# Editing an antibody against a YciI family protein

Target, a YciI family protein from Telluribacter: MLYVIHAYDYTDEQALQRRLEVRPQHLETVRQLKADGHFVIGGALLSPDDQMIGSMMVVDFADETSLRQWLDHDPYVQGRVWEKIDVKPFREAKV

Starting antibody Fv: VH: QVQLQQSGAELVKPGASVKLSCKASGYTSTNSIVNWVRQRPEQGLEWIGWIMTFNGNPQYNEKFKGKATLTTDTSSSTAYMQLSRLTSEDSAVYFCARIEVRTSGYYWGQGTLVTVSA VL: DIVMTQSPATLSVTPGDRVSLSCRASQSVEILVHWYQQKSHESPRLLIKYASTLDSGIPSRFSGSGSGSDFTLSINSVEPEDVGVYYCQNVFQVPLTFGAGTKLELK

Here is the predicted structure of the unmutated complex.
Amino acid sequence: MLYVIHAYDYTDEQALQRRLEVRPQHLETVRQLKADGHFVIGGALLSPDDQMIGSMMVVDFADETSLRQWLDHDPYVQGRVWEKIDVKPFREAKV
Amino acid sequence: QVQLQQSGAELVKPGASVKLSCKASGYTSTNSIVNWVRQRPEQGLEWIGWIMTFNGNPQYNEKFKGKATLTTDTSSSTAYMQLSRLTSEDSAVYFCARIEVRTSGYYWGQGTLVTVSA
Amino acid sequence: DIVMTQSPATLSVTPGDRVSLSCRASQSVEILVHWYQQKSHESPRLLIKYASTLDSGIPSRFSGSGSGSDFTLSINSVEPEDVGVYYCQNVFQVPLTFGAGTKLELK
């Protein structure tokens, strides 16, 4: 089942710096997710000033419970990069 | 404002194991990443792995899987690397490098010389 | 594994010269490249993080540029104390590989 994830970073002055410092660890986790067949597409959400302020991912998981368990181990959650995570079931438009 | 002190030089025989330490002092936090780097005589730098202190999760260079084991002790602000089944190819200086995520400070230890000889 | 290829292997300079050190990644690493200086018998020192951000306390004569796969460390007026080996490092993907280094030496 596909899910779309919108994750929003903290907005304090050090938020972007925390994201940059933990980003290699986060990307490695995402590469492992891709290798396991669970990752469709994702990337950074940008401000008008072209700075990273969040993330979006489309992933394939059996259910939301298993997805939430995976997210709990993401370096961006544990490193206080993502403040809020919105998860919704997702259906791709075939165009 | 963070200083890293690594454990002293090791002289060991082939087949032995050693456990190297990297102790942080000064203003440290649990939100840190510790990298380990090898430098063999007259050679460049090789990344061994990292460990995130906030969850204790290591990641290894495949070349060092089975050779290196990374752990942390957050109560003492100390990271450890155990090297197993040592051979003469493992003779090198081993550095730790710590990133304090909150401040973006990047600190290097002084290195630990490991000499493996029969 | 991402290969970081540094050139030249050795660079002989006169104080006051403007120099550029090249680092090429075997695939895109975005801006996730760090640069280090290692003087003889010392630990490496971080100079530049994320391709272009000067680390705190590093002299302003150092600068970094590039994105994707081609990166440059520049010293706009070399000082005698800049002698040493300069390494770039991929911080995009495990293993976080270093280049072989560029040795900076005085003529």

The site is mostly helical and spans two stretches of the target, Gln17 to Arg31 and His73 to Arg80. It mixes charged and polar side chains, such as Glu21, Arg23 and Gln78, with nonpolar ones, such as Leu20, Val22 and Pro75.

The prefixes H: and L: mark the antibody's heavy and light chains, and unprefixed residues belong to the target. Numbering is sequential along each chain. All structures and outcomes here are computed predictions, with no binding measurements behind them. Each round edits the baseline, the best design so far.

## Round 1

H:Met52 packs against Gln25 and Pro75, while H:Ser104 hydrogen-bonds to Gln17 and touches Glu21. What follows from H:M52S with H:S104T?

The variant ranks far lower. It has no reliable modelled pose, so contacts cannot explain the drop.

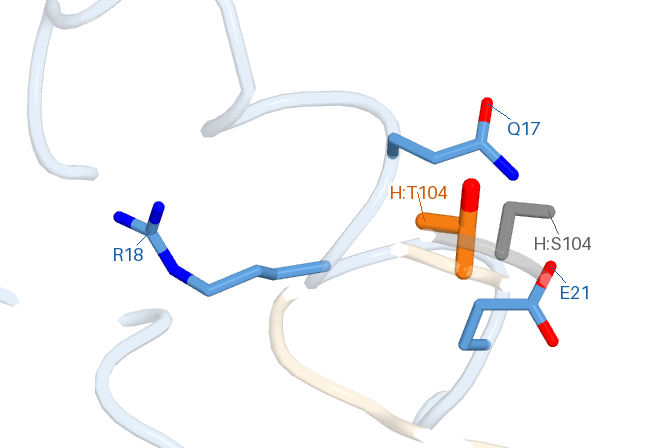
H:S104T is laid onto the earlier pose near Gln17, Arg18 and Glu21, with the old side chain gray, the new one orange and target residues blue. The close-ups each come from a single predicted structure, whose polar contacts are dashed; the text goes by what most predictions agree on, which may be fewer bonds.

## Round 2

How does H:M52L fare alone, replacing the methionine against Gln25 and Pro75?

Predicted affinity is lower, again without a dependable pose. Leucine is also nonpolar, so methionine's flexible, unbranched shape may be what suits this spot.

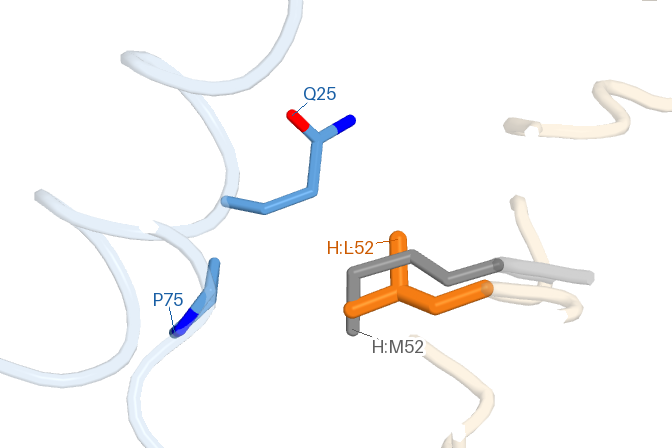
H:M52L is shown with Gln25 and Pro75.

## Round 3

The framework residue L:Lys49 only grazes Gln17 and Glu21. What does L:K49R do?

The ranking is essentially unchanged, and lysine stays. Arginine forms a salt bridge with Glu21, and H:Phe54 gains contact with Pro75. The cost of stripping water from the charges may offset these gains.

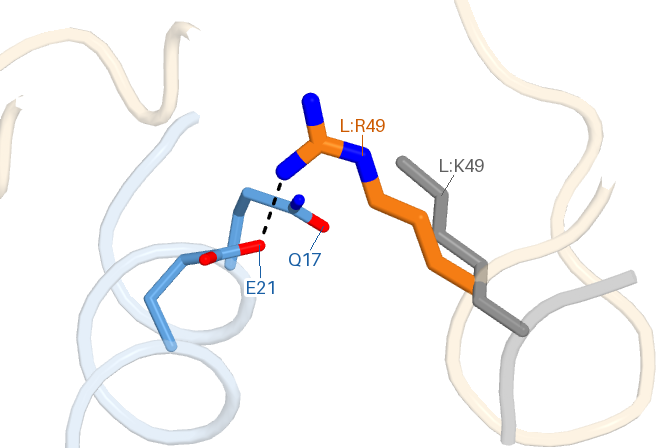
L:K49R is shown with Gln17 and Glu21.

## Round 4

H:Tyr106, in CDR-H3, has no stable contact with the target. What happens with H:Y106H?

The variant is predicted to bind far more tightly and becomes the baseline. Histidine hydrogen-bonds to Glu21 and packs against it, probably because its smaller ring places a donor where the carboxylate can reach it. Elsewhere, L:Leu32 meets Arg23, and L:Tyr50 loses its bond to the Leu20 backbone.

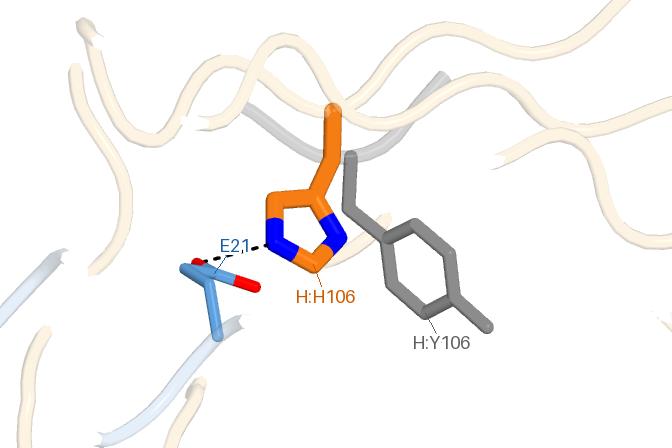
H:Y106H is shown with Glu21.

## Round 5

H:Asn55 hydrogen-bonds to Gln78, and H:Arg102 just brushes Gln14. How does H:N55L with H:R102P compare?

It ranks far lower. Leucine lies against His73, Pro75 and Gln78, but its side chain cannot hydrogen-bond. Proline scarcely reaches Arg18, and H:Asn31 loses its hold on Gly79. Lost polar bonds or a constrained CDR-H3 could be responsible.

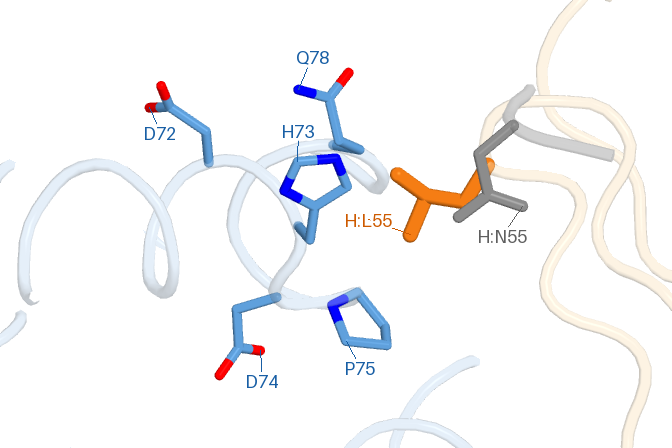
H:N55L is shown with His73, Pro75 and Gln78.

## Round 6

L:Leu32 rests against Arg23. What is the effect of L:L32F?

Binding is predicted to be weaker. The ring reaches Leu20 as well as Arg23, but L:Phe92 loses its packing on Leu27 and its backbone hydrogen bond to Arg31. The extra bulk may displace neighboring CDR-L3 from the target.

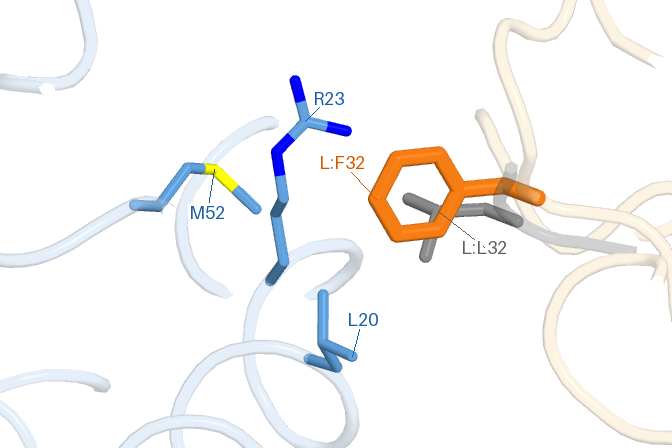
L:L32F is shown with the target's Leu20, Arg23 and Met52.

## Round 7

H:Phe54 lies against Gln78, and H:Val101 against Arg18 and Val22. Where does H:F54G with H:V101Y rank?

It ranks far below the baseline, and no trustworthy pose emerges. Removing one ring may leave a gap, and adding another may crowd CDR-H3, but neither effect is isolated.

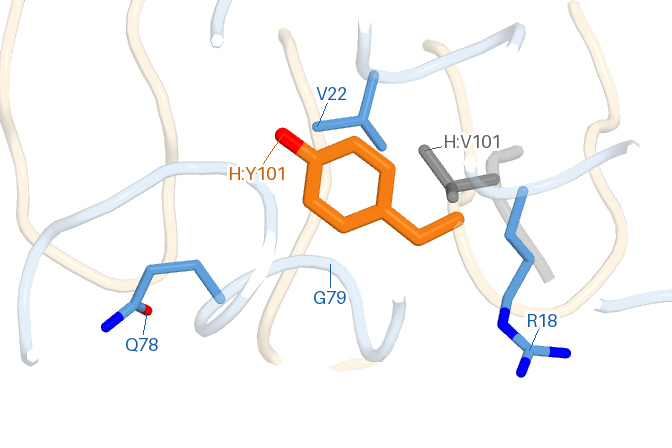
H:V101Y is shown with Arg18, Val22, Gln78 and Gly79.

## Round 8

H:Trp50 spans Pro24, Gln25 and Glu28, while H:Phe54 touches Gln78. What comes of H:W50Y with H:F54L?

Predicted affinity is much lower. Tyrosine keeps only Gln25, leucine still meets Gln78, and H:Asn31 shifts from Gly79 to the Gln78 backbone. Losing tryptophan's broad cover of the helix is a plausible cause, though either edit may contribute.

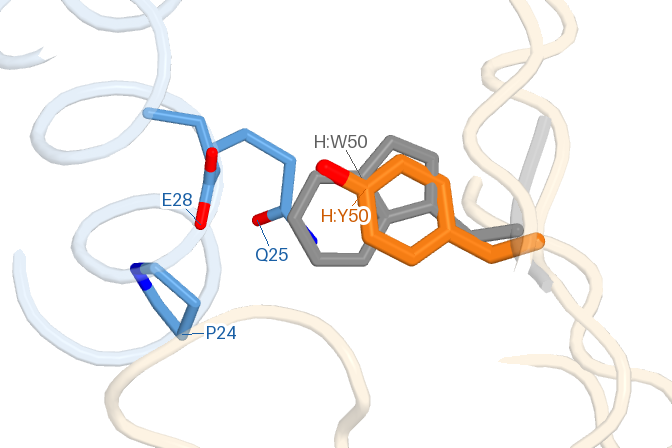
H:W50Y is shown with Pro24, Gln25 and Glu28.

## Round 9

H:Val101 contacts Arg18 and Val22. L:Tyr50 covers Leu20 and Glu21, hydrogen-bonding to the latter. How does H:V101I with L:Y50T fare?

It ranks higher, and both edits join the baseline. Isoleucine packs against Val22, Gln78 and Gly79, while threonine hydrogen-bonds to Gln17. H:Ile33 gains Val22, H:Phe54 gains Pro75, and H:Asn55 moves its bond from Gln78 to the His73 backbone, although H:Asn31 releases Gly79. Together the edits seem to seat the heavy chain more snugly across both stretches.

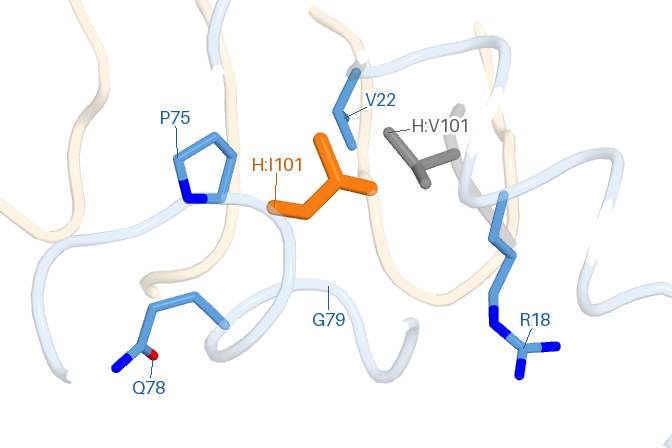
H:V101I is shown with Arg18, Val22, Pro75, Gln78 and Gly79.

## Round 10

H:Ile101 now touches Val22, Gln78 and Gly79, and L:Thr50 bonds to Gln17. What happens with H:I101A and L:T50Y?

The variant is predicted to bind far more weakly. Tyrosine recovers its contacts with Leu20 and Glu21, but alanine only skims Arg18, Glu21 and Val22. H:Ile33 loses Val22, and both H:Met52 and H:Phe54 lose Pro75, suggesting a general loosening of heavy-chain packing.

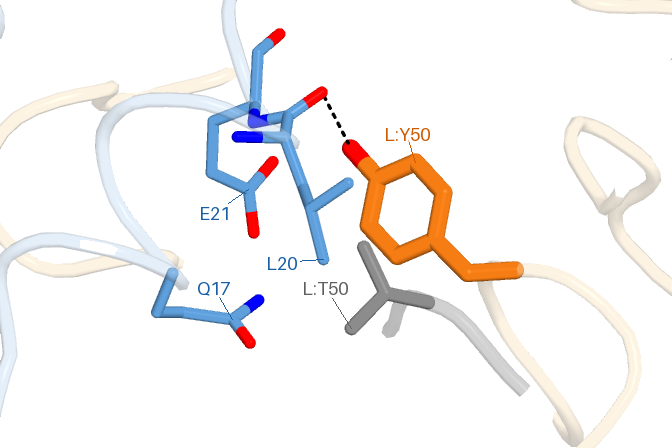
L:T50Y is shown with Gln17, Leu20 and Glu21.

## Round 11

H:Asn55 sits against His73 and hydrogen-bonds to its backbone. What does H:N55L do by itself?

The design ranks lower. Leucine keeps the packing but loses the bond, while H:Ile33 parts from Val22 and H:Met52 from Pro75. Asparagine's short amide probably helps position the loop.

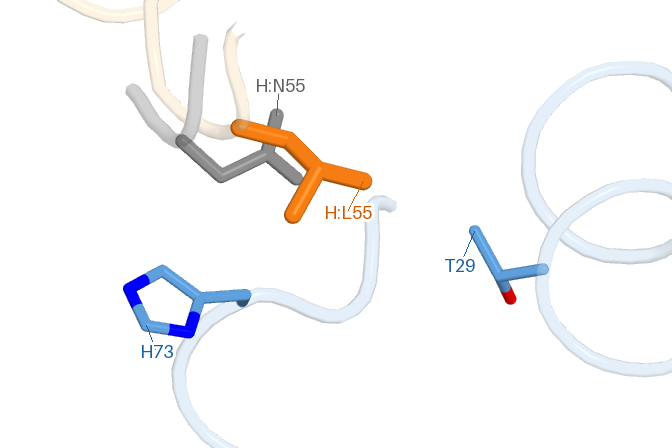
H:N55L is shown with Thr29 and His73.

## Round 12

With H:Asn55 bonded to His73 and L:Leu32 now touching Leu20 and Arg23, how does H:N55Q with L:L32F compare?

Predicted affinity is far lower. Glutamine keeps the His73 bond and adds one to Thr29, and phenylalanine retains leucine's partners, so the contacts offer no explanation. L:L32F is unfavorable alone in round 6, but glutamine's share here is unknown.

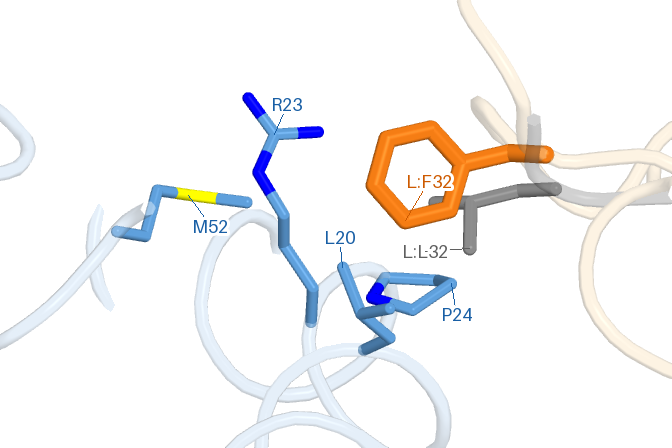
L:L32F is shown with the target's Leu20, Arg23, Pro24 and Met52.

## Round 13

L:Thr50 hydrogen-bonds to Gln17. What is the result of L:T50Y alone?

It ranks lower. Tyrosine packs against Leu20 and Glu21 and bonds to Glu21, yet the round 9 gains of H:Ile33, H:Phe54 and H:Asn55 vanish. The smaller threonine apparently lets the heavy chain settle. The steeper fall in round 10 suggests that H:I101A carries its own cost.

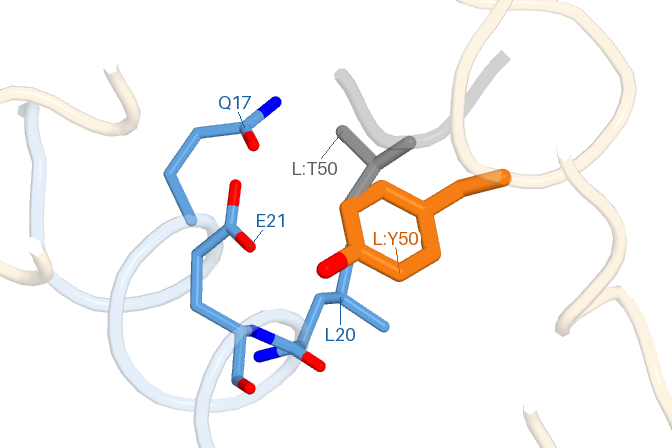
L:T50Y is shown with Gln17, Leu20 and Glu21.

## Round 14

L:Leu32 lies against Leu20 and Arg23. How does L:L32Y fare?

The variant is predicted to bind more weakly. Tyrosine keeps both partners, but the salt bridge from L:Glu30 to Arg23 disappears. As with phenylalanine, an aromatic ring seems to fit less well than leucine.

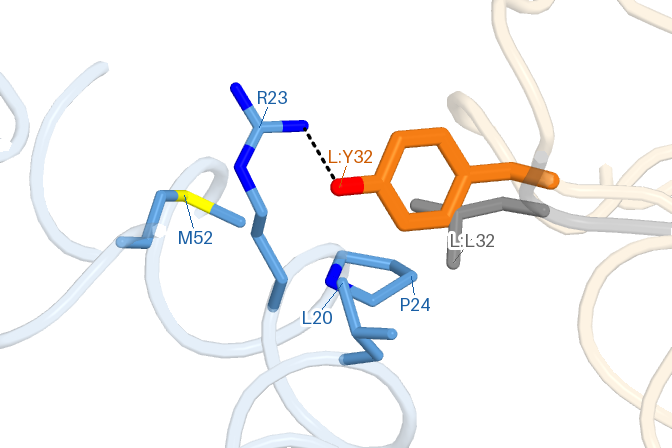
L:L32Y is shown with the target's Leu20, Arg23, Pro24 and Met52.

## Round 15

H:Ser104 now only grazes Gln17, Arg18 and Glu21, and L:Val91 hardly meets Pro24. What follows from H:S104T with L:V91A?

Predicted affinity is higher, and both edits are carried forward. Threonine packs against Gln17, Arg18 and Glu21, while alanine remains marginal at Pro24. The added methyl group may fill a gap, though the edits are not tested separately. The drop in round 1 may therefore reflect H:M52S or the different baseline.

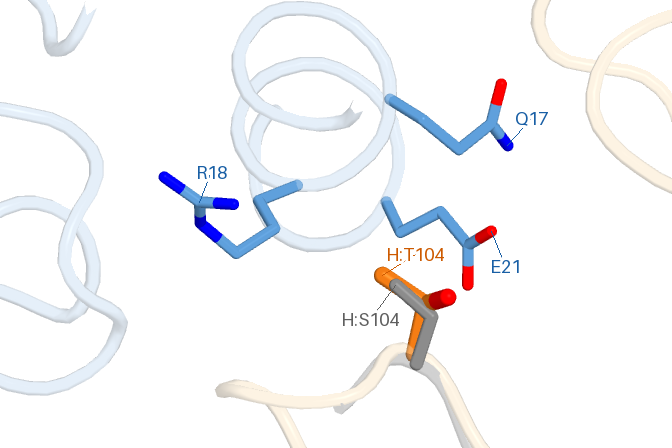
H:S104T is shown with Gln17, Arg18 and Glu21.

## Round 16

H:Ile101 contacts Val22, Gln78 and Gly79, while L:Thr53 touches and hydrogen-bonds to Gln17. Where does H:I101F with L:T53S rank?

It ranks far lower. Phenylalanine keeps isoleucine's partners, but serine loses the Gln17 bond. H:Ile33 also loses Val22, H:Phe54 trades Pro75 for His73, and H:Asn55 loses its His73 bond. An oversized ring, a looser hold on Gln17 or both could account for this.

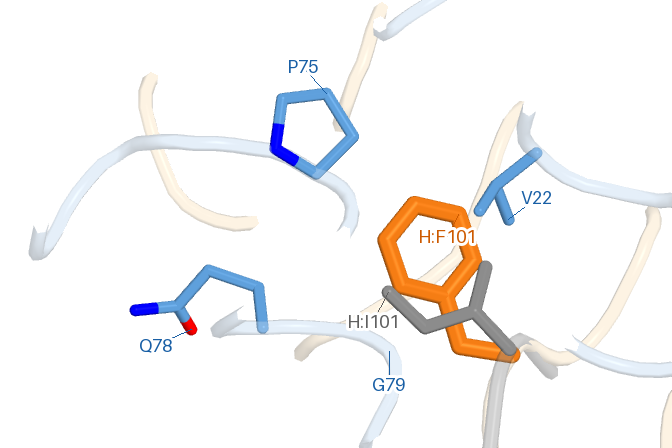
H:I101F is shown with Val22, Pro75, Gln78 and Gly79.

## Round 17

H:Thr104 packs against Gln17, Arg18 and Glu21. What does H:T104L do?

Predicted affinity is about the same, so threonine stays. Leucine touches the same residues, which suggests that packing matters more here than a hydroxyl group.

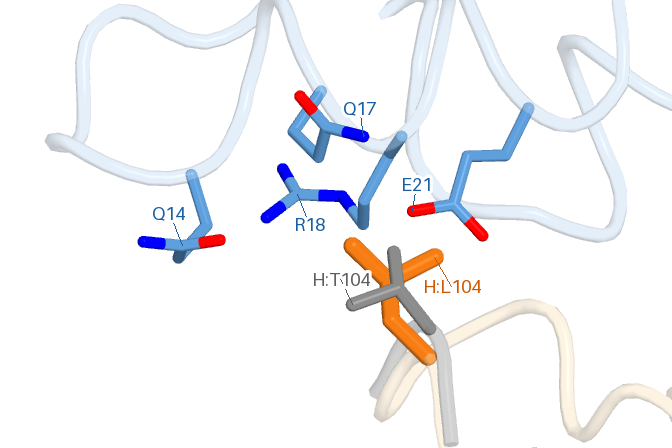
H:T104L is shown with Gln14, Gln17, Arg18 and Glu21.

## Round 18

H:Asn31 lightly brushes Gln78, and L:Thr53 bonds to Gln17. What comes of H:N31D with L:T53D?

The variant ranks lower. H:Asp31 stays peripheral, and L:Asp53 loses the Gln17 bond. Packing shifts elsewhere too, with H:Met52 leaving Pro75. As in round 16, the lost bond may matter, although the added negative charges could also contribute.

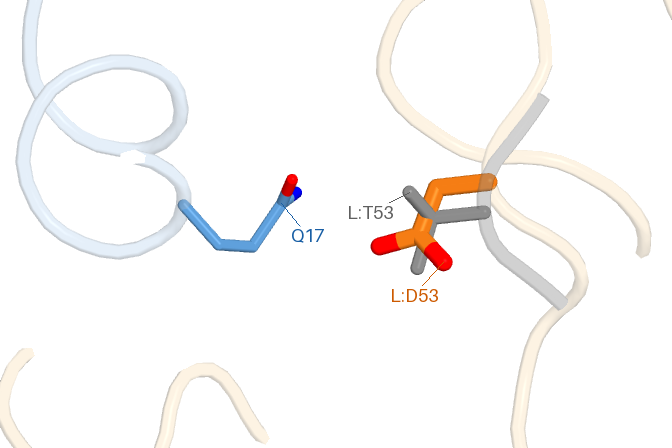
L:T53D is shown with Gln17.

## The resulting design

The best design comes from round 15. It carries H:V101I, H:S104T, H:Y106H, L:Y50T and L:V91A, ranks far higher than the start, and has a confidently predicted interface.

Final sequence: VH: QVQLQQSGAELVKPGASVKLSCKASGYTSTNSIVNWVRQRPEQGLEWIGWIMTFNGNPQYNEKFKGKATLTTDTSSSTAYMQLSRLTSEDSAVYFCARIEIRTTGHYWGQGTLVTVSA VL: DIVMTQSPATLSVTPGDRVSLSCRASQSVEILVHWYQQKSHESPRLLIKTASTLDSGIPSRFSGSGSGSDFTLSINSVEPEDVGVYYCQNAFQVPLTFGAGTKLELK

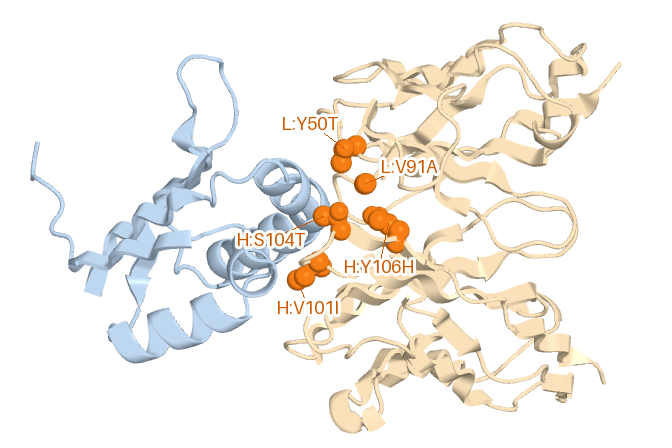
The final complex shows the target in pale blue and the antibody in pale orange, with side chains that differ from the start as orange spheres.

## What this target wants

Around Gln17 and Glu21, the predictions favor compact polar partners. H:His106, bonded to Glu21, gives the clearest gain from a single edit. L:Lys49 forms a salt bridge with the same glutamate in the final model, while L:Thr50 and L:Thr53 hydrogen-bond to Gln17.

For packing, they favor moderate size: H:Ile101 between Val22 and Gly79, threonine or leucine at H:104, and L:Leu32 against Leu20 and Arg23, beside the L:Glu30 salt bridge. CDR-H2 does best with its original residues: broad H:Trp50 on the helix, flexible H:Met52 and aromatic H:Phe54 at Pro75, and the H:Asn55 amide at His73.

Single edits argue against aromatic rings at L:32, tyrosine at L:50, and leucine at H:52 or H:55. Paired edits also caution, less conclusively, against alanine or aromatics at H:101 and proline at H:102. Across this site, the predictions tend to favor side chains that add contact while leaving the neighboring loops' contacts intact.